The target is the BRCT domain of DNA ligase from Ureaplasma parvum serovar 3.

Target sequence: NIIDEYKNKTFVITGSFSISRDEIKTILEKYYHAKVKNSVSKKTDYVLVGTEAGTKLEKAKLLGVKIIENEFWKKDNNF

Starting antibody Fv, numbered sequentially along each chain: VH: QVQLQESGPGLVKPSQTLSLTCSFSGFSINTPGSKSGWIRQPSGKGLEWLAHITGDGDTYYNPSLKSRLTISKDTSKNQVSLKITSVTAADTAVYFCAHKTASGLGPTYWGQGTLVTVSS VL: DIQMTQSTSSLSASVGDRVTITCRASQSIIFPLNWYQQKPGKAVKLLIYYEEFLQSGVPSRFSGSGSGTDYTLTISSLQQEDFATYFCQQIYSNPWTFGQGTKLEIK

Co-folded model of the target and the binder:
Amino acid sequence: NIIDEYKNKTFVITGSFSISRDEIKTILEKYYHAKVKNSVSKKTDYVLVGTEAGTKLEKAKLLGVKIIENEFWKKDNNF
Amino acid sequence: QVQLQESGPGLVKPSQTLSLTCSFSGFSINTPGSKSGWIRQPSGKGLEWLAHITGDGDTYYNPSLKSRLTISKDTSKNQVSLKITSVTAADTAVYFCAHKTASGLGPTYWGQGTLVTVSS
Amino acid sequence: DIQMTQSTSSLSASVGDRVTITCRASQSIIFPLNWYQQKPGKAVKLLIYYEEFLQSGVPSRFSGSGSGTDYTLTISSLQQEDFATYFCQQIYSNPWTFGQGTKLEIK
């Protein structure tokens, strides 16, 4: 169950997505019960990477933080 | 600018196949990640999602109706079609087509609907 | 299947009123739902997606809220053009079921 997977996990968002970062933060915090931080650290569980990602992606790679490149909230094939 | 127009037979006899076509203008139904589909509304009742097809050609069906439904698209005509086999009076409804853009979190474009009556 | 229930089929109100339309799921939904506006002879319009996010071009007097099984659409100051039927849709589990609608009548 994807919600259990992300529960209490720490995310950092970088790059552009189909919806705003504030909307993504709301989705992650309210519906996935995750934590969203502004900076990547060794305690970061995931970096969510959109288009034209900046230095946070480079820092995630350097620190070995797991990268998510998809908008998983859109992949339930709903209509 | 953006328009969806349903076309259907109006009246269909029980046991026959109902065929519907939706014509799209102002955008392409083939955009990867986008979805085009059909929703129906029986008189005085709620809406029922029937099926949709993605820009890449993947198809999805309401499980309760899947055995009777076929959705397809004609890429050259920018059209999406739905067939419903073995119709009964329960299939009488207004049929809507709708489109969900690749970036969208819900279908933002809907046709005005076309009434189909199943009657002897 | 998850059933969506809009317990009020018809609601009358005056211009300027605050109006609340409710939608209840037969079981808890984790992801939010969408709200739609339907007017006779016109295309259905998406108002609210994922429970609380306002679709582009929709007036700010519309808002959504809720959690678990209970969801609401609120119109903070009703306008003449808001006469319509309103539907909720759950987007959590296939099939993506809709409520039966609430018709809002302007006095």
């Amino acid at each position: 169950n994807i919600i259990d997977e992300y529960k209490n996990k720490t995310f950092v968002i970088t790059g552009s997505f189909s919806i705003s970062r504030d909307e993504i933060k709301t989705i992650l915090e309210k519906y996935y019960h995750a934590k969203v931080k502004n900076s990547v650290s060794k305690k970061t569980d995931y970096v969510l990477v959109g288009t034209e990602a900046g230095t946070k992606l480079e820092k995630a790679k350097l620190l070995g933080v797991k990268i998510i490149e998809n908008e998983f909230w859109k992949k339930d094939n709903n209509f | 600018q953006v328009q969806l127009q349903e076309s259907g037979p109006g009246l269909v006899k029980p046991s026959q196949t109902l065929s519907l076509t939706c014509s799209f203008s102002g955008f392409s139904i083939n955009t990867p990640g986008s979805k085009s589909g059909w929703i129906r509304q029986p008189s005085g009742k709620g809406l029922e999602w029937l099926a949709h097809i993605t820009g890449d050609g993947d198809t999805y069906y309401n499980p309760s109706l899947k055995s009777r439904l076929t959705i397809s698209k004609d890429t050259s005509k920018n059209q999406v079609s739905l067939k419903i086999t073995s119709v009964t009076a329960a299939d009488t409804a207004v049929y809507f087509c709708a489109h969900k853009t690749a970036s969208g979190l819900g279908p933002t474009y809907w046709g005005q609907g076309t009434l189909v009556t199943v009657s002897s | 299947d998850i059933q969506m229930t809009q317990s009020t089929s018809s609601l009358s109100a005056s211009v300027g009123d605050r109006v609340t339309i409710t939608c209840r799921a037969s079981q808890s939904i984790i992801f939010p739902l969408n709200w739609y506006q339907q007017k006779p002879g016109k295309a259905v319009k998406l108002l609210i997606y994922y429970e609380e996010f306002l679709q582009s071009g929709v007036p700010s007097r519309f808002s959504g809220s809720g959690s678990g099984t209970d969801y609401t659409l609120t119109i903070s100051s009703l306008q003449q053009e808001d006469f319509a039927t309103y539907f909720c849709q759950q987007i959590y589990s296939n099939p993506w079921t809709f409520g039966q609608g609430t018709k809002l009548e302007i006095k």

Nothing here has been measured: all structures and effects on binding are computed predictions.

The first variant carries light-chain W96V, in CDR-L3. The starting design, our initial reference, has no reliable placement on the target, so the tryptophan's partners are unknown. Evaluating W96V suggests unchanged predicted binding. The variant cannot be placed reliably either, and the reference stays.

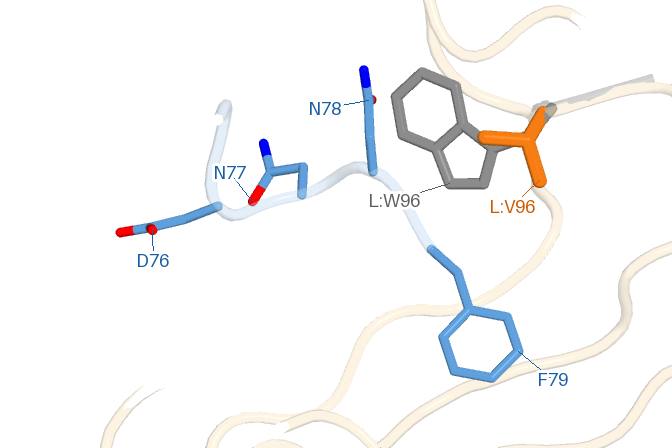
Light-chain W96V near target N77, N78 and F79, with the old side chain gray, the new one orange and target residues blue. Dashes in these pictures mark polar contacts in a single prediction; the text counts only contacts that most of the models share.

Heavy-chain G37F puts an aromatic ring on a CDR-H1 glycine with no known contacts. In its presence, modelled binding appears diminished. The pose remains uncertain, so contacts offer no explanation, though the ring may crowd the antibody's own structure.

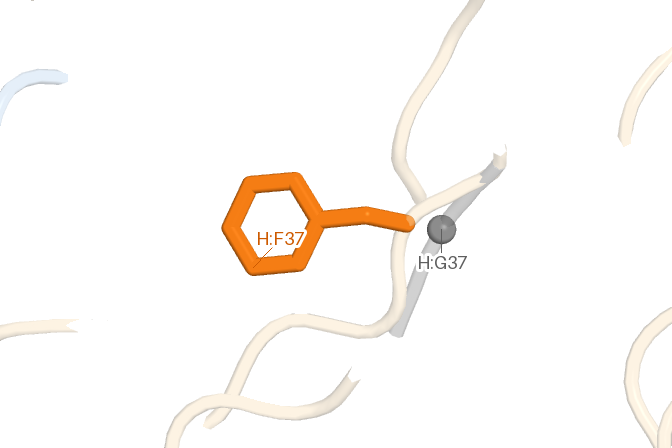
Heavy-chain G37F, with the old binder laid onto the new pose and no target residue close enough to draw.

Light-chain I91T makes a CDR-L3 isoleucine, also without known partners, smaller and more polar. Given I91T, the variant is expected to equal the reference in binding. No dependable pose emerges, and the isoleucine stays.

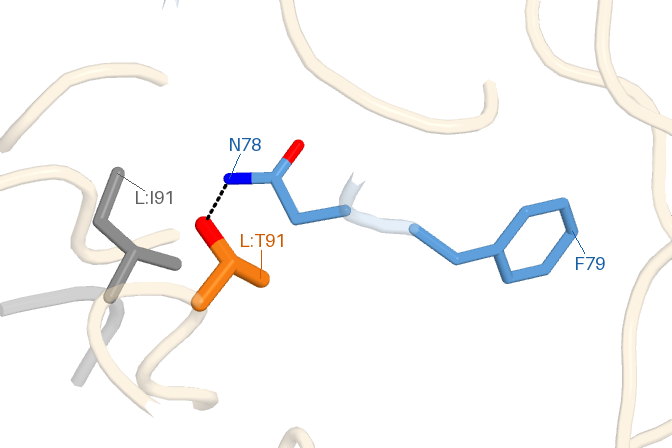
Light-chain I91T with target N78 and F79.

Heavy-chain S103I adds hydrophobic bulk at a CDR-H3 serine whose contacts are undefined. Should it be adopted, the target is predicted to be held more weakly. The loop may prefer a small polar residue here, but there is no trustworthy pose to check this against.

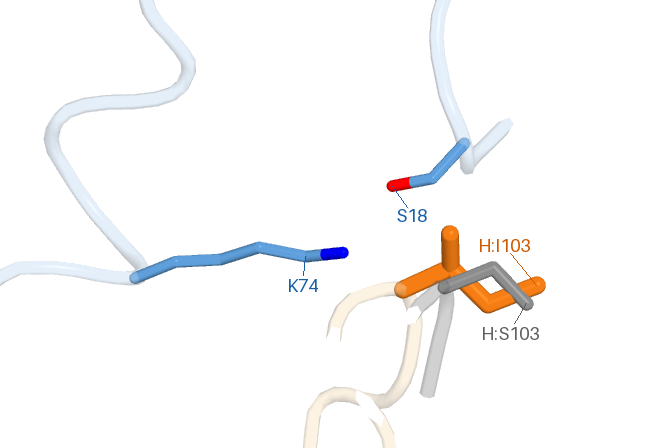
Heavy-chain S103I with target S18 and K74.

Light-chain Y49N replaces a framework tyrosine, again with unknown partners. With this replacement, the antibody is expected to bind less readily. Its placement is still unresolved, so the loss of a useful aromatic surface is only a possible cause.

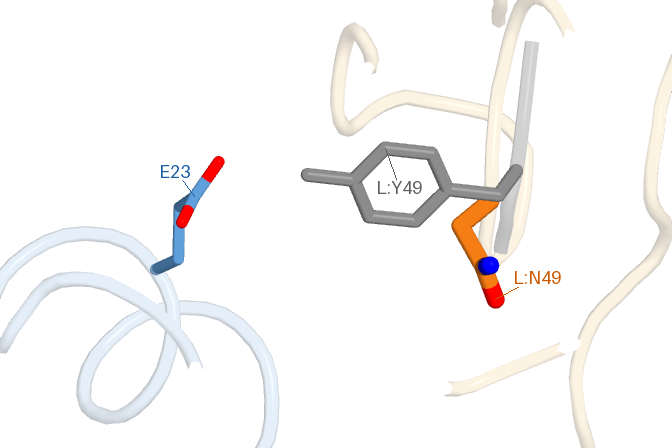
Light-chain Y49N with target E23.

Heavy-chain L105V shortens a CDR-H3 leucine whose contacts cannot be assigned. Against the reference, this variant wins on predicted affinity and becomes the new reference. The complex now has a credible pose, in which the valine just grazes target I19. So slight a contact suggests that the benefit lies in removing bulk or changing the loop's shape.

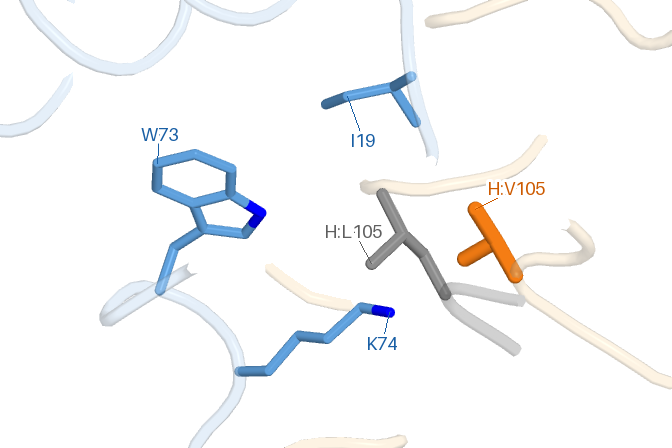
Heavy-chain L105V with target I19, W73 and K74.

Light-chain S28N+Y50D changes two loops. The CDR-L1 serine has no lasting target contact, while the CDR-L2 tyrosine rests against target I19 and W73. Evaluating the pair suggests far poorer predicted binding, and the pose becomes unreliable. Exchanging a ring for a charge beside hydrophobic residues is the likelier cause, although neither replacement is tested alone.

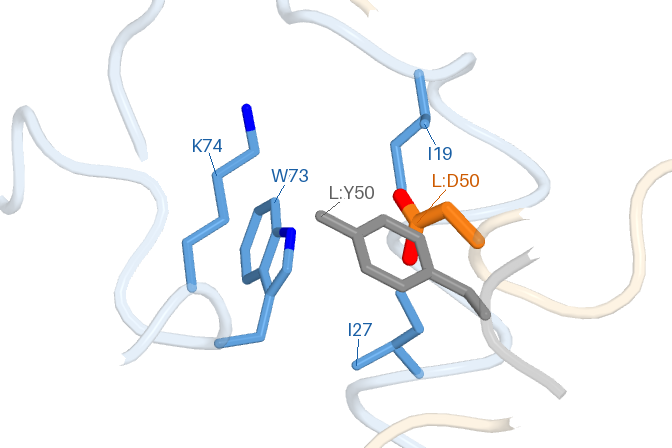
Light-chain Y50D laid onto the earlier design's pose, with target I19, I27 and W73.

Light-chain S93K replaces a CDR-L3 serine that brushes target D76. In the presence of S93K, computed binding appears diminished. One might expect lysine to pair with the aspartate, but the variant has no settled pose. A nearby opposite charge is no guarantee, and the long side chain may simply fit this loop badly.

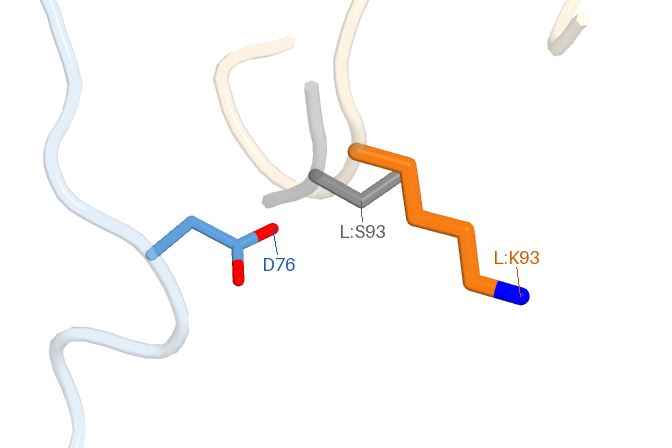
Light-chain S93K laid onto the earlier design's pose, with target D76.

Light-chain N94S+W96I shrinks two CDR-L3 residues. The asparagine lightly contacts target D76, and the tryptophan lies against target N77, N78 and F79, the end of the C-terminal tail. Given both replacements, the variant is expected to fall short of the reference in binding. Its placement is uncertain. Support for the tail may be lost, but we cannot say which replacement is responsible.

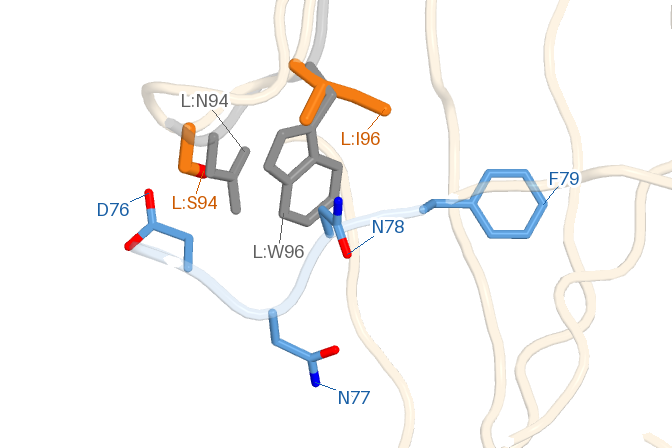
Light-chain N94S+W96I laid onto the earlier design's pose, with target D76 through F79.

Light-chain Y92D replaces a CDR-L3 tyrosine that leans on target K75. Should it be adopted, the prediction is a weaker hold on the target. No reliable contacts can be read for the aspartate. A ring can cover the hydrocarbon stem of a lysine, and a short acid probably cannot make up for that with charge.

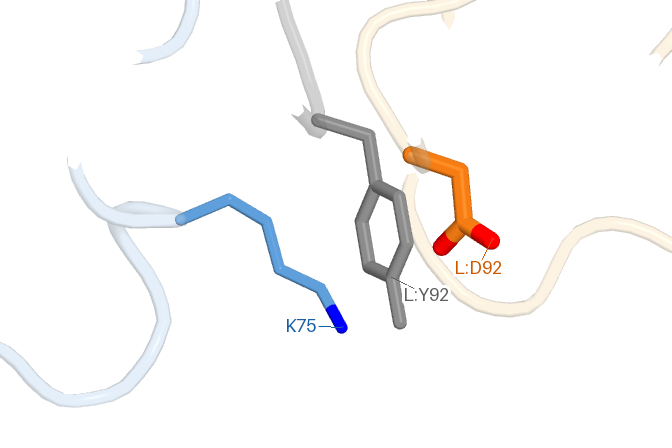
Light-chain Y92D with target K75.

Light-chain P32L+W96V changes a CDR-L1 proline with no persistent contact, together with the tryptophan lying against target N77, N78 and F79. So modified, the antibody is predicted to bind far more readily, and it becomes the reference. The leucine packs against target W73 and the valine against target N78. Elsewhere, light-chain Y50 gains a hydrogen bond to target W73, while light-chain Y49 and E51 reach target I19 and Y31, respectively.

Since W96V alone is neutral in the starting design, the leucine's hydrophobic contact is a tempting explanation. That comparison uses a different background, however, and the two replacements may cooperate.

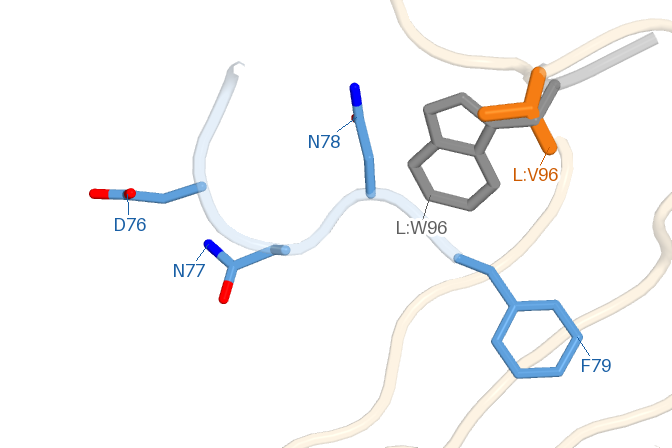
Light-chain W96V with target D76, N77, N78 and F79.

Heavy-chain S36T adds a methyl group to a CDR-H1 serine at the edge of target F79. Against the reference, the variant ties on predicted affinity and is not kept. Threonine makes the same marginal contact, and a new salt bridge between light-chain E51 and target K30 brings no evident gain.

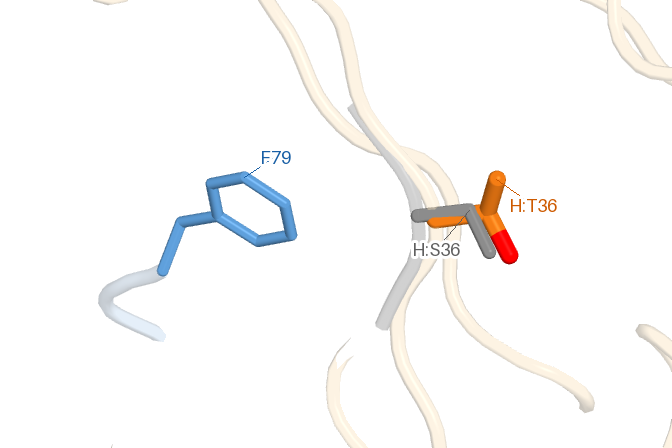
Heavy-chain S36T with target F79.

Heavy-chain S36G removes the side chain of that same serine beside target F79. Evaluating S36G suggests no change in computed binding, so serine stays. Glycine still skims the phenylalanine. With three small residues performing alike, the hydroxyl probably contributes little.

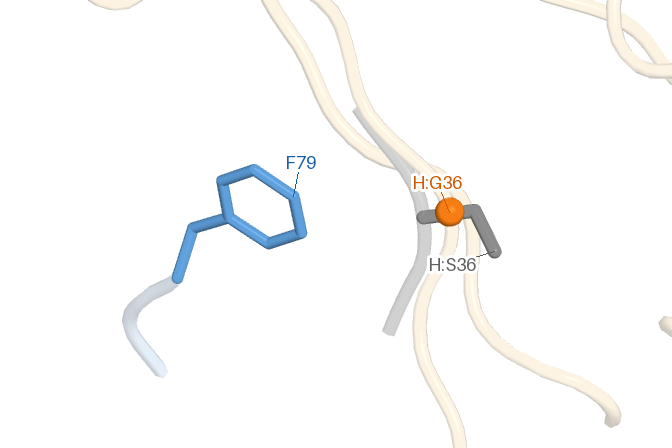
Heavy-chain S36G with target F79.

Heavy-chain K35Q+Y60S alters CDR-H1 and CDR-H2. The lysine contacts target N77 and F79 and hydrogen-bonds to the backbone of target N78, while the tyrosine packs against and hydrogen-bonds to target N77. With both replacements present, modelled binding appears unaffected, and the reference stands. Glutamine stays against target F79 and bonds to the backbone and side chain of target N77, whereas serine makes no stable contact. Gains and losses may cancel.

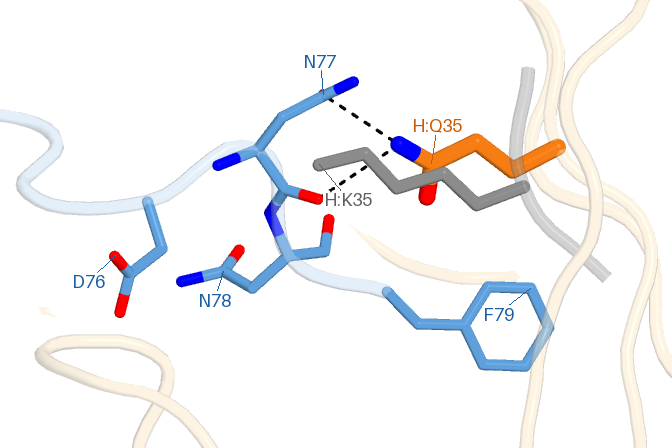
Heavy-chain K35Q with target N77, N78 and F79.

Heavy-chain K35S shortens the same lysine, which touches target N77, N78 and F79. Given K35S, the variant is expected to surpass the reference in binding, and it is carried forward. Serine keeps only the contact with target F79, but its neighbours rearrange. Heavy-chain H52 shifts its hydrogen bond from the backbone of target N77 to the side chain, light-chain N94 bonds to that backbone, and heavy-chain Y60 loses its bond to the residue. Light-chain E51 trades packing against target Y31 for a salt bridge with target K30. Serine may leave the tail more room to settle than lysine or glutamine does.

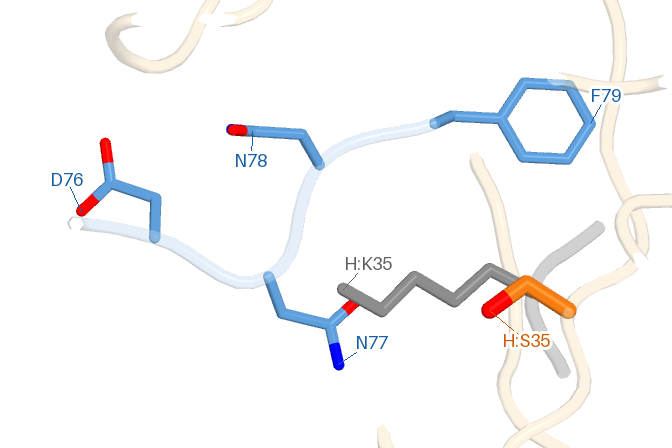
Heavy-chain K35S with target N77, N78 and F79.

Light-chain E51V replaces the CDR-L2 glutamate that forms this salt bridge and hydrogen-bonds to target Y31. Should E51V be adopted, the target is predicted to be held more tightly, so it joins the reference. Valine packs against target Y31, as light-chain S67 now does, and light-chain I30 meets target I3. Heavy-chain H52 regains its bond to the backbone of target N77 but leaves target N78, and light-chain Y49 leaves target I19. Nonpolar packing may suit this site better than a second acid, since light-chain E52 supplies polar bonds to target K30 and Y31 in this variant.

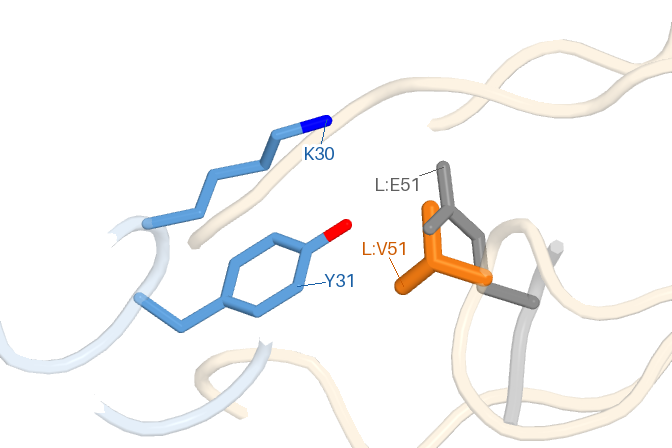
Light-chain E51V with target K30 and Y31.

The best design combines heavy-chain K35S+L105V with light-chain P32L+E51V+W96V. It has a confidently modelled interface and is predicted to bind far better than the start.

Its sequence: VH: QVQLQESGPGLVKPSQTLSLTCSFSGFSINTPGSSSGWIRQPSGKGLEWLAHITGDGDTYYNPSLKSRLTISKDTSKNQVSLKITSVTAADTAVYFCAHKTASGVGPTYWGQGTLVTVSS VL: DIQMTQSTSSLSASVGDRVTITCRASQSIIFLLNWYQQKPGKAVKLLIYYVEFLQSGVPSRFSGSGSGTDYTLTISSLQQEDFATYFCQQIYSNPVTFGQGTKLEIK

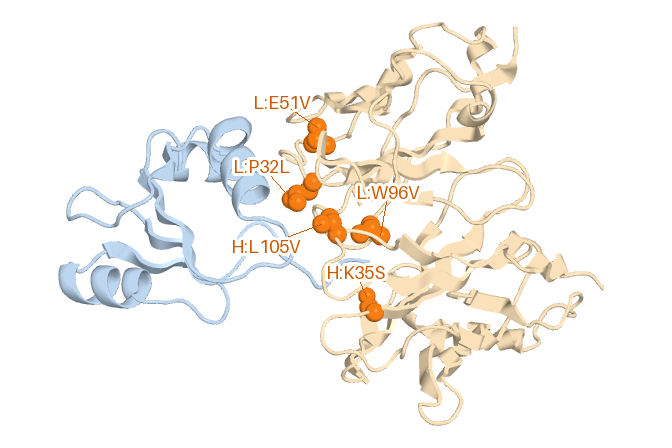
The whole final complex, with the target pale blue, the binder pale orange and side chains that differ from the start as orange spheres.

The predictions favor a binder that engages two regions. The first is the largely hydrophobic surface of target I19, I27, Y31 and W73. It is met by aromatic residues at light-chain 31, 50 and 53 and aliphatic ones at light-chain 32 and 51. Alongside these, light-chain Y49 hydrogen-bonds to target E23 and light-chain E52 pairs with target K30.

The second is the target's tail. Heavy-chain S35, I39, W49, H52, A98, K100 and P107 surround target F79. Heavy-chain H52 and K100 and light-chain Q89, Y92 and N94 provide hydrogen bonds along target K75 to F79, and light-chain V96 sits against target N78. A small residue is favored at heavy-chain 35, while heavy-chain 36 accepts any of the small residues tried. In CDR-H3, valine is preferred to leucine at heavy-chain 105.

The predictions argue against exchanging light-chain Y49, Y92 and probably Y50 for short polar residues, against bulky hydrophobic residues at heavy-chain 37 and 103, and against lysine at light-chain 93. Overall, they favor preserved aromatic contacts and well-sized side chains over charges added beside an opposite charge.